Mutating a minibinder against a Trichoderma ABM domain-containing protein

The target was an ABM domain-containing protein from Trichoderma.

Target sequence: MSTSEAIHQCVFIYPKPDKLDQVRQIFKQLADAAQADEPGSLVWAVHERDISAGEPMIVVWEIYENAAARLAHRQNPVHVKLVRVLTEDGLFARPVEIMPLNHLAGSLGPGLKKV

Starting minibinder: SLSLKELLSKAKDKTAEKSRENPEKSNEYYSAYYQMAVRAQEEKERDPSGKGAKEIARAFIKSLQ

Predicted complex (target, then binder):
């Protein structure tokens, strides 16, 4: 199951509250681009914290087949454009946190798709 | 002299360059870039002249040279 070649990580994004809708739309576009253009981005799933639970937060669960696939994601023109917007327009309340993970156990179920 | 937006764009380009040169450290480069970008925007809010914010961005770019 686990391979040392795959890259597992979670990315935490902290949008400014008054920019939350804009940041939501940006991450939807990033997810769409990953799905359309990045065959090596095996999982690129965007989640958001329940707004009643506290500070706005977006979490992206990311699995890349290897380091080259992660590089391809970061070089995707959509990624380049939208990261520039996020930082240049000051849309973050706190810095993005990138949490590398090691696969411990588990697998994707056959019905794992967003509807 | 470059604006803060131009400096942040240059910092992004340099980060991407370092990440291409050493893909195994890509997370480290991008994490540092995001930390710098937020620090610069906070400094711009504190001092709207942008002088300190630009210094933060310039120091980051120099650290990647």
């Amino acid at each position: 199951m686990s391979t040392s070649e795959a890259i597992h990580q979670c990315v935490f994004i902290y949008p400014k509250p008054d920019k939350l809708d804009q940041v939501r739309q940006i991450f939807k576009q990033l997810a769409d681009a990953a799905q359309a253009d990045e065959p090596g981005s095996l999982v690129w799933a965007v989640h958001e914290r329940d707004i009643s639970a506290g500070e706005p937060m977006i979490v992206v669960w990311e699995i890349y087949e290897n380091a080259a696939a992660r590089l391809a994601h970061r070089q995707n023109p959509v990624h380049v454009k939208l990261v520039r917007v996020l930082t240049e327009d000051g849309l973050f309340a706190r810095p993005v946190e990138i949490m590398p993970l090691n696969h411990l156990a588990g697998s994707l179920g056959p019905g794992l798709k967003k509807v | 002299s470059l604006s803060l937006k131009e400096l942040l764009s240059k910092a992004k380009d340099k980060t991407a360059e370092k990440s291409r040169e050493n893909p195994e450290k890509s997370n480290e480069y991008y994490s540092a870039y995001y930390q710098m970008a937020v620090r610069a925007q906070e400094e711009k809010e504190r001092d709207p002249s942008g002088k300190g914010a630009k210094e933060i961005a310039r120091a980051f770019i120099k650290s990647l040279q």

All structures and binding outcomes here came from computed predictions, with nothing measured.

The first mutant combined Leu8Met in the binder's first helix with Ala37Gln in its second, and predicted binding was far weaker. Leu8 had rested against the target's Glu88 and Ala37 against its Thr87, but the mutant could not be placed reliably. Glutamine may have crowded a spot suited to alanine, though either mutation could have been responsible.

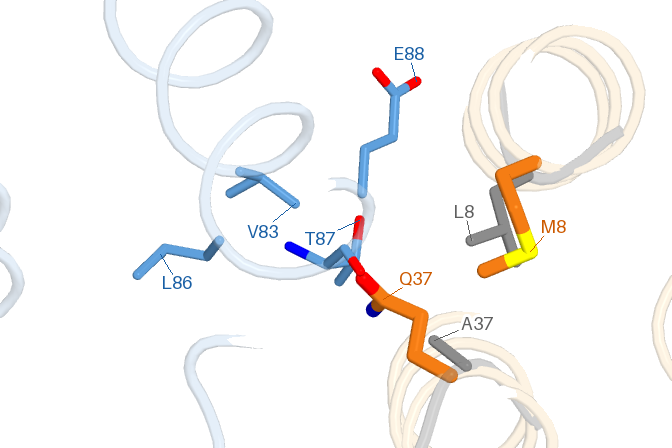
Ala37Gln and Leu8Met are overlaid on the earlier pose near target Val83, Thr87 and Glu88, with old side chains gray, new ones orange and target residues blue. Only one of the repeated predictions is pictured each time, with dashes for its possible hydrogen bonds; some don't hold up in repeat predictions, and the text doesn't count them.

Val38Ile, in the second helix, was predicted to impair binding. Isoleucine touched the same target residues as valine: Phe92, Arg94 and Pro95. However, the binder's Gln41 traded hydrogen bonds to the backbone of target Thr87 and Glu88 for bonding to that of Phe92, and its Arg20 moved from target Gln75 to Leu71. The extra bulk may have nudged the binder aside.

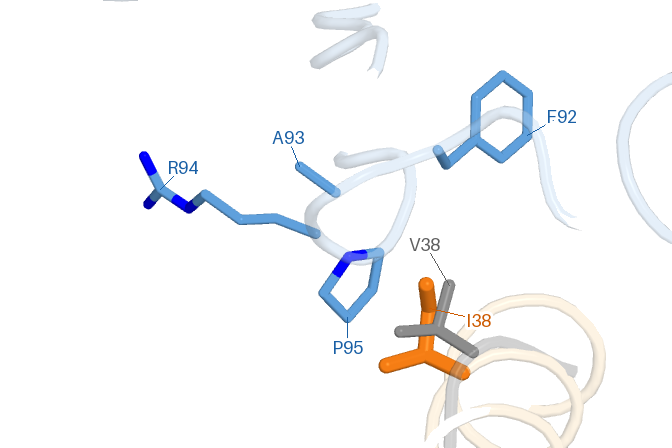
Val38Ile is shown beside target Phe92, Ala93, Arg94 and Pro95.

A mutant carrying Tyr30Phe and Tyr34Glu, both in the second helix, was predicted to bind far worse than the starting design. Tyr30 had lain against target Arg74, while Tyr34 had covered Val83, Thr87, Phe92 and Val96. No dependable complex emerged. Burying a charge on that largely nonpolar patch was probably costly, although the loss of Tyr30's hydroxyl was not tested separately.

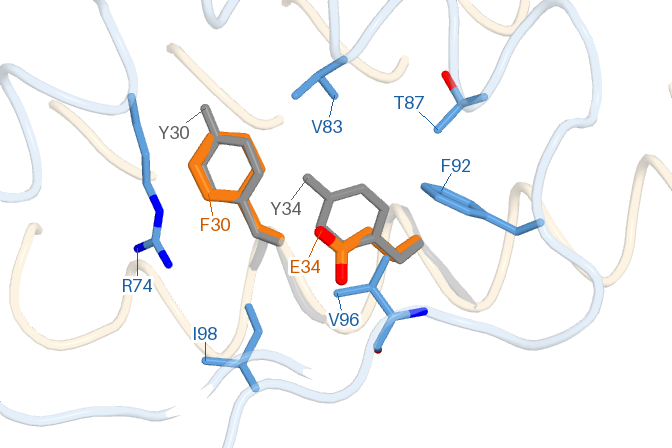
Tyr34Glu and Tyr30Phe are overlaid on the earlier pose near target Arg74, Val83, Phe92 and Val96.

With Val38Thr, predicted binding was stronger, and this became the best design so far. Threonine has about the size and branched shape of valine, with a hydroxyl replacing a methyl group. It stayed against target Arg94 and Pro95 but lost touch with Phe92, so the contacts did not explain the gain.

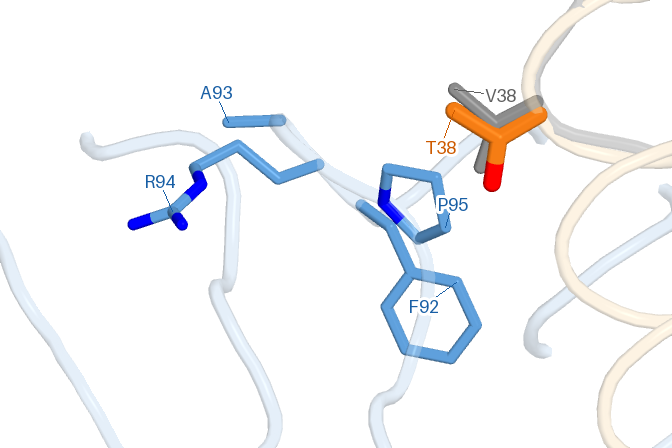
Val38Thr is shown with target Phe92, Ala93, Arg94 and Pro95.

Asn27Asp with Thr38Leu made a mutant far inferior by the score, with no trustworthy binding arrangement. Asn27, early in the second helix, had hydrogen-bonded to target Gln9, Arg70 and Arg74 and touched Ile98. Aspartate might seem suited to arginines, but it cannot donate hydrogen bonds and is harder to strip of water. Leucine may also have been too large beside target Arg94 and Pro95.

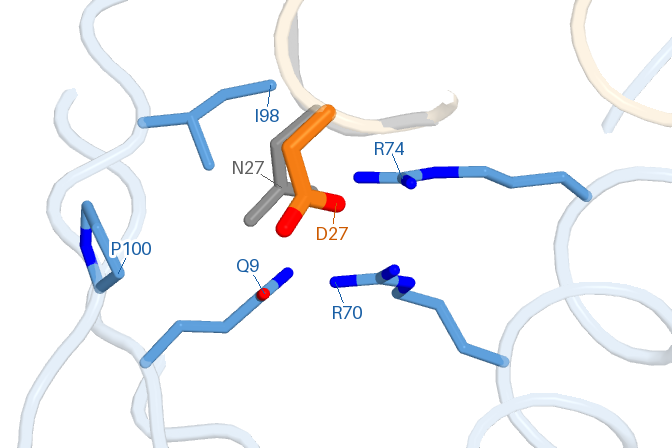
Asn27Asp is overlaid on the earlier pose among target Gln9, Arg70, Arg74 and Ile98.

Tyr30Gln and Tyr34Ile together were predicted to impair binding severely. The tyrosines had spanned target Arg74 and the patch around Val83, Phe92, Val96 and Ile98, and without them the binder's placement became uncertain. Isoleucine kept position 34 nonpolar, suggesting that the breadth of one or both rings mattered.

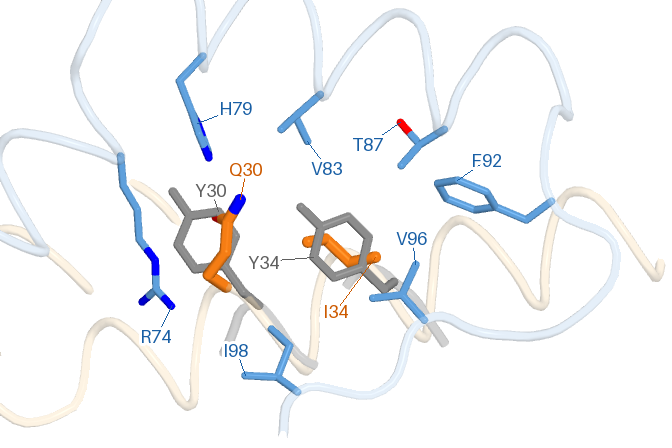
Tyr34Ile and Tyr30Gln appear with target Arg74, Val83, Phe92, Val96 and Ile98.

Ser9Tyr, in the first helix, made predicted binding much weaker. Serine had hydrogen-bonded to target Arg84; tyrosine instead leaned on that arginine and bonded to Glu88. The new contacts apparently could not replace a short polar link, perhaps because the ring needed too much room.

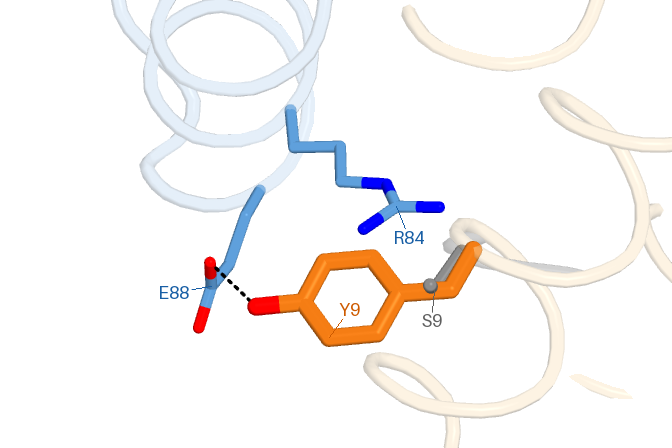
Ser9Tyr is shown beside target Arg84 and Glu88.

The mutant with Ser26Glu and Asn27Asp was predicted to bind far worse and had no well-defined position on the target. In the second helix, Ser26 had hydrogen-bonded to target Arg74, alongside Asn27's bonds to Gln9, Arg70 and Arg74. Hydrogen-bond geometry seemed to matter more here than offering negative charges to the arginines.

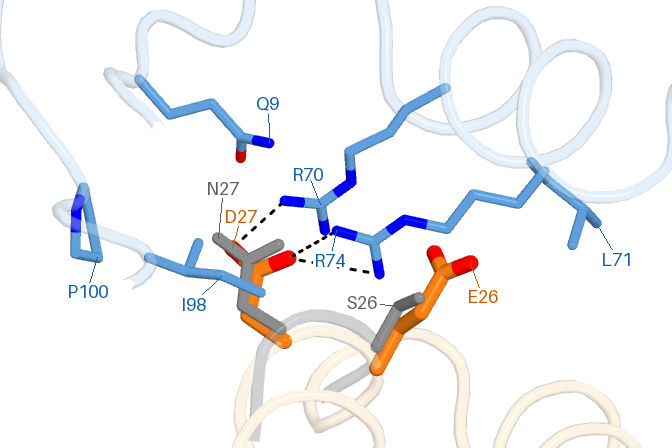
Asn27Asp and Ser26Glu appear with target Gln9, Arg70, Leu71 and Arg74.

Lys5Ala in the first helix, paired with Pro23Gln in the following loop, was far inferior by the score. Lys5 had touched target Glu88 and formed a salt bridge with Asp89, while Pro23's backbone had hydrogen-bonded to target Arg70. The mutant yielded no convincing complex, which could reflect the missing charge pair, a floppier loop, or both.

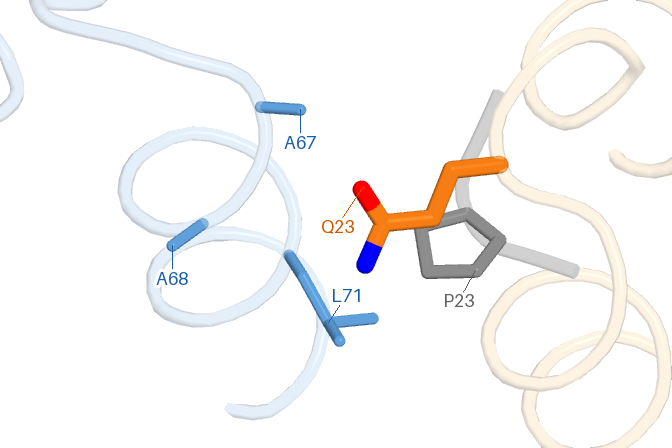
Pro23Gln is shown near target Ala67, Ala68 and Leu71.

Asn27Ser alone was predicted to impair binding greatly, leaving the binder without a reliable placement. Serine is also neutral and polar, but was probably too short to link target Gln9, Arg70 and Arg74. This single mutation showed how much the prediction depended on Asn27; together with the aspartate mutants, it suggested a need for both reach and an amide.

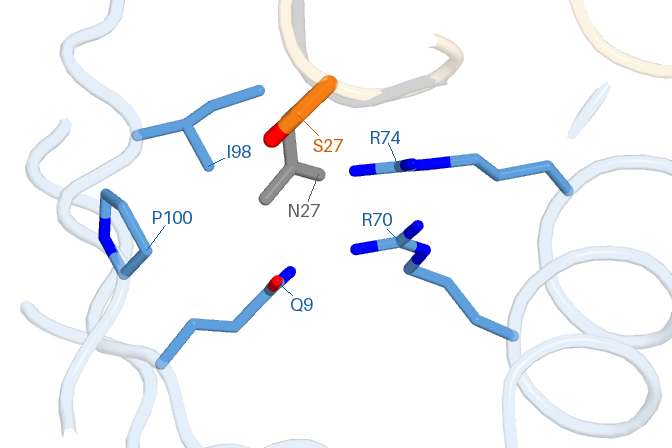
Asn27Ser is overlaid on the earlier pose among target Gln9, Arg70, Arg74 and Ile98.

For Asp13Leu with Tyr33Arg, predicted binding was far weaker, and the complex was poorly defined. Asp13, in the first helix, had formed a salt bridge with target Arg84. Tyr33, in the second, had both pressed against and hydrogen-bonded to target Thr87. Removing an acid while adding a base may have been doubly unfavorable near Arg84.

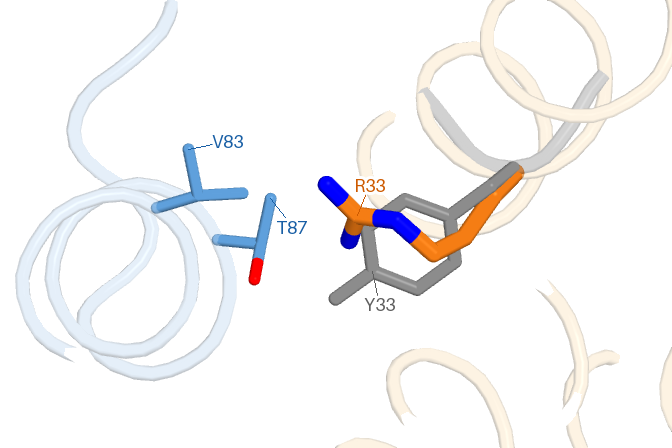
Tyr33Arg is overlaid on the earlier pose beside target Val83 and Thr87.

Ala16Leu and Gln35Val were predicted to improve binding, and both joined Thr38 in the best design so far. Ala16, in the first helix, had made no lasting contact, whereas leucine reached target Arg74 and Gln75, whose side chains offer nonpolar stems beneath their polar tips. In the second helix, Val35 kept glutamine's contact with target Pro95. The binder's Arg20 also gained a hydrogen bond to Gln75. Filling a gap was a plausible explanation, though this mutant did not separate the two mutations.

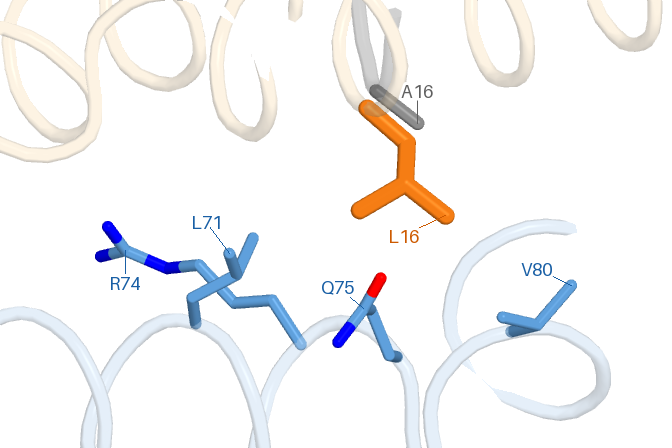
Ala16Leu is shown with target Leu71, Arg74, Gln75 and Val80.

Combining Arg20Lys with Tyr30Arg gave a mutant predicted to bind much worse, with no credible bound arrangement. Lysine may have been too short to keep the first helix's hydrogen bond to target Gln75. Arginine at position 30 also put a positive charge where a ring had lain against target Arg74, inviting repulsion.

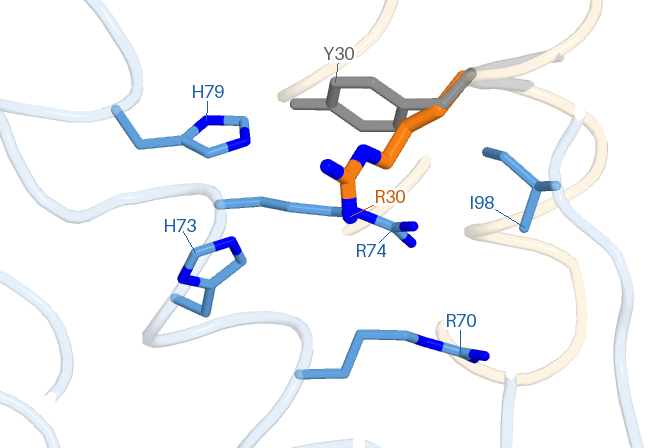
Tyr30Arg is overlaid on the earlier pose near target Arg70, His73, Arg74 and His79.

The reversions Val35Gln and Thr38Val left predicted binding essentially unchanged and were not kept. Gln35 still touched target Pro95, Val38 regained Phe92, and the binder's Lys12 picked up contact with target Arg84. This mutant differed from the start only by Ala16Leu, so its holding level suggested that Leu16 was useful by itself.

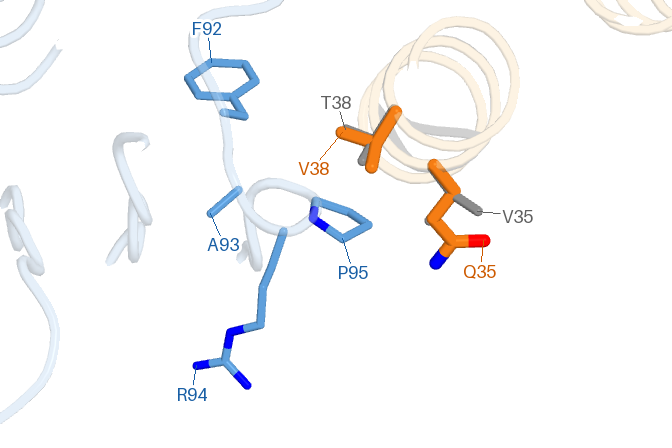
Thr38Val and Val35Gln appear beside target Phe92, Ala93, Arg94 and Pro95.

Ala37Gly with Glu45Gln, both in the second helix, was inferior by the score. Glycine only grazed target Thr87, and the binder's Tyr34 lost that contact too, although its Leu8 gained it. Neutral Gln45 gave up the salt bridge to target Lys16. These losses, or glycine's tendency to loosen helices, could have accounted for the decline.

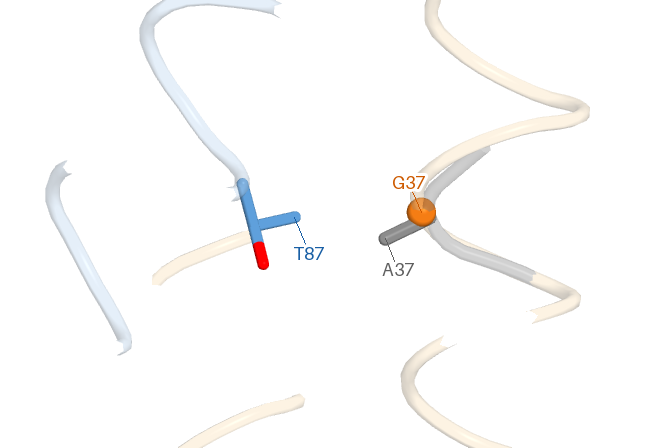
Ala37Gly is shown next to target Thr87.

Arg20Leu was predicted to impair binding sharply. Leucine still touched target Gln75 from the first helix, but its side chain could not hydrogen-bond. Arginine's long reach and polar tip appeared important, a reading also consistent with the earlier mutant containing Lys20.

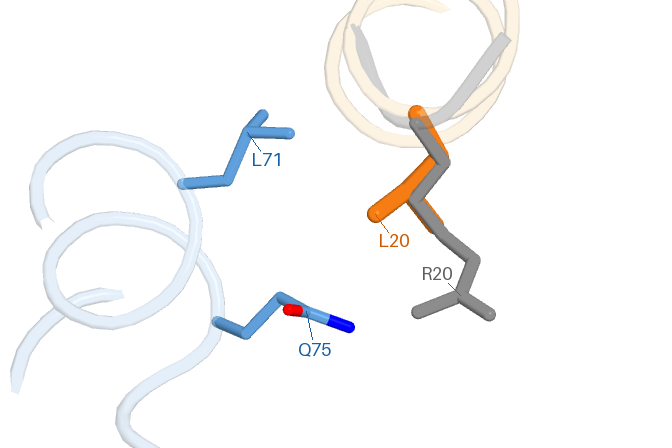
Arg20Leu is shown with target Leu71 and Gln75.

The mutant with Lys12Leu and Thr38Val was predicted to bind better, and both mutations were kept. In the first helix, Leu12 retained lysine's contact with target Val83 and added Arg84. In the second, Val38 recovered target Phe92 alongside Arg94 and Pro95. Replacing a positive charge beside Arg84 with nonpolar surface may have helped, but neither mutation was tested alone in this background.

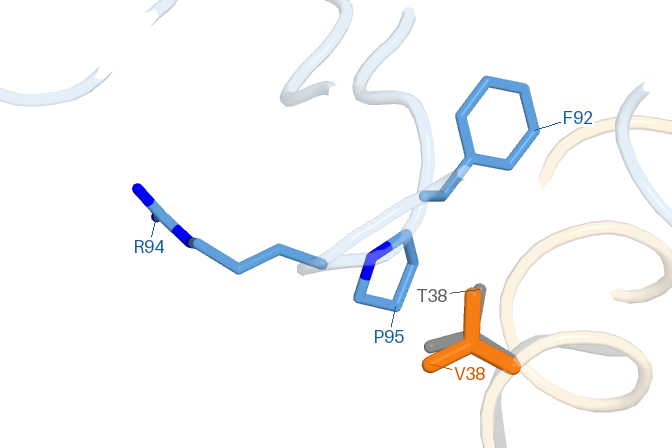
Thr38Val is shown beside target Phe92, Arg94 and Pro95.

That mutant was the best overall, far superior to the start by the score. It carried Lys12Leu, Ala16Leu and Gln35Val, with position 38 back at its original valine.

Final sequence: SLSLKELLSKALDKTLEKSRENPEKSNEYYSAYYVMAVRAQEEKERDPSGKGAKEIARAFIKSLQ

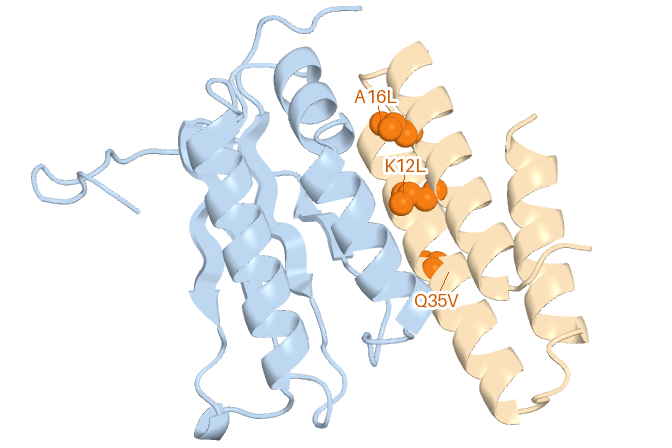
The whole final complex shows the target in pale blue and the binder in pale orange, with Lys12Leu, Ala16Leu and Gln35Val as orange spheres.

Against this target, the predictions favored nonpolar packing framed by well-placed polar groups. On the binder's first helix, that meant leucines at 12 and 16, facing target Val83 and Arg84, and Arg74 and Gln75, respectively. They also favored a small hydrogen-bonding serine at 9 for target Arg84 and arginine at 20 for Gln75. On the second helix, the clearest preference was Asn27's amide among target Gln9, Arg70 and Arg74. Position 38 suited compact valine or threonine, while valine and glutamine were both accommodated at 35.

Paired mutations gave less direct support for keeping the binder's tyrosines at 30, 33 and 34, over target Arg74, Thr87 and the Phe92 patch. The same held for its small Ala37 and Ser26, its Leu8 and Pro23, and the salt bridges from Lys5, Asp13 and Glu45 to target Asp89, Arg84 and Lys16, respectively. The predictions disfavored extra bulk at 9 or 38, a shorter side chain at 27 and a nonpolar one at 20, along with combinations that put acids at 26 and 27 or replaced the tyrosines with charged or smaller residues.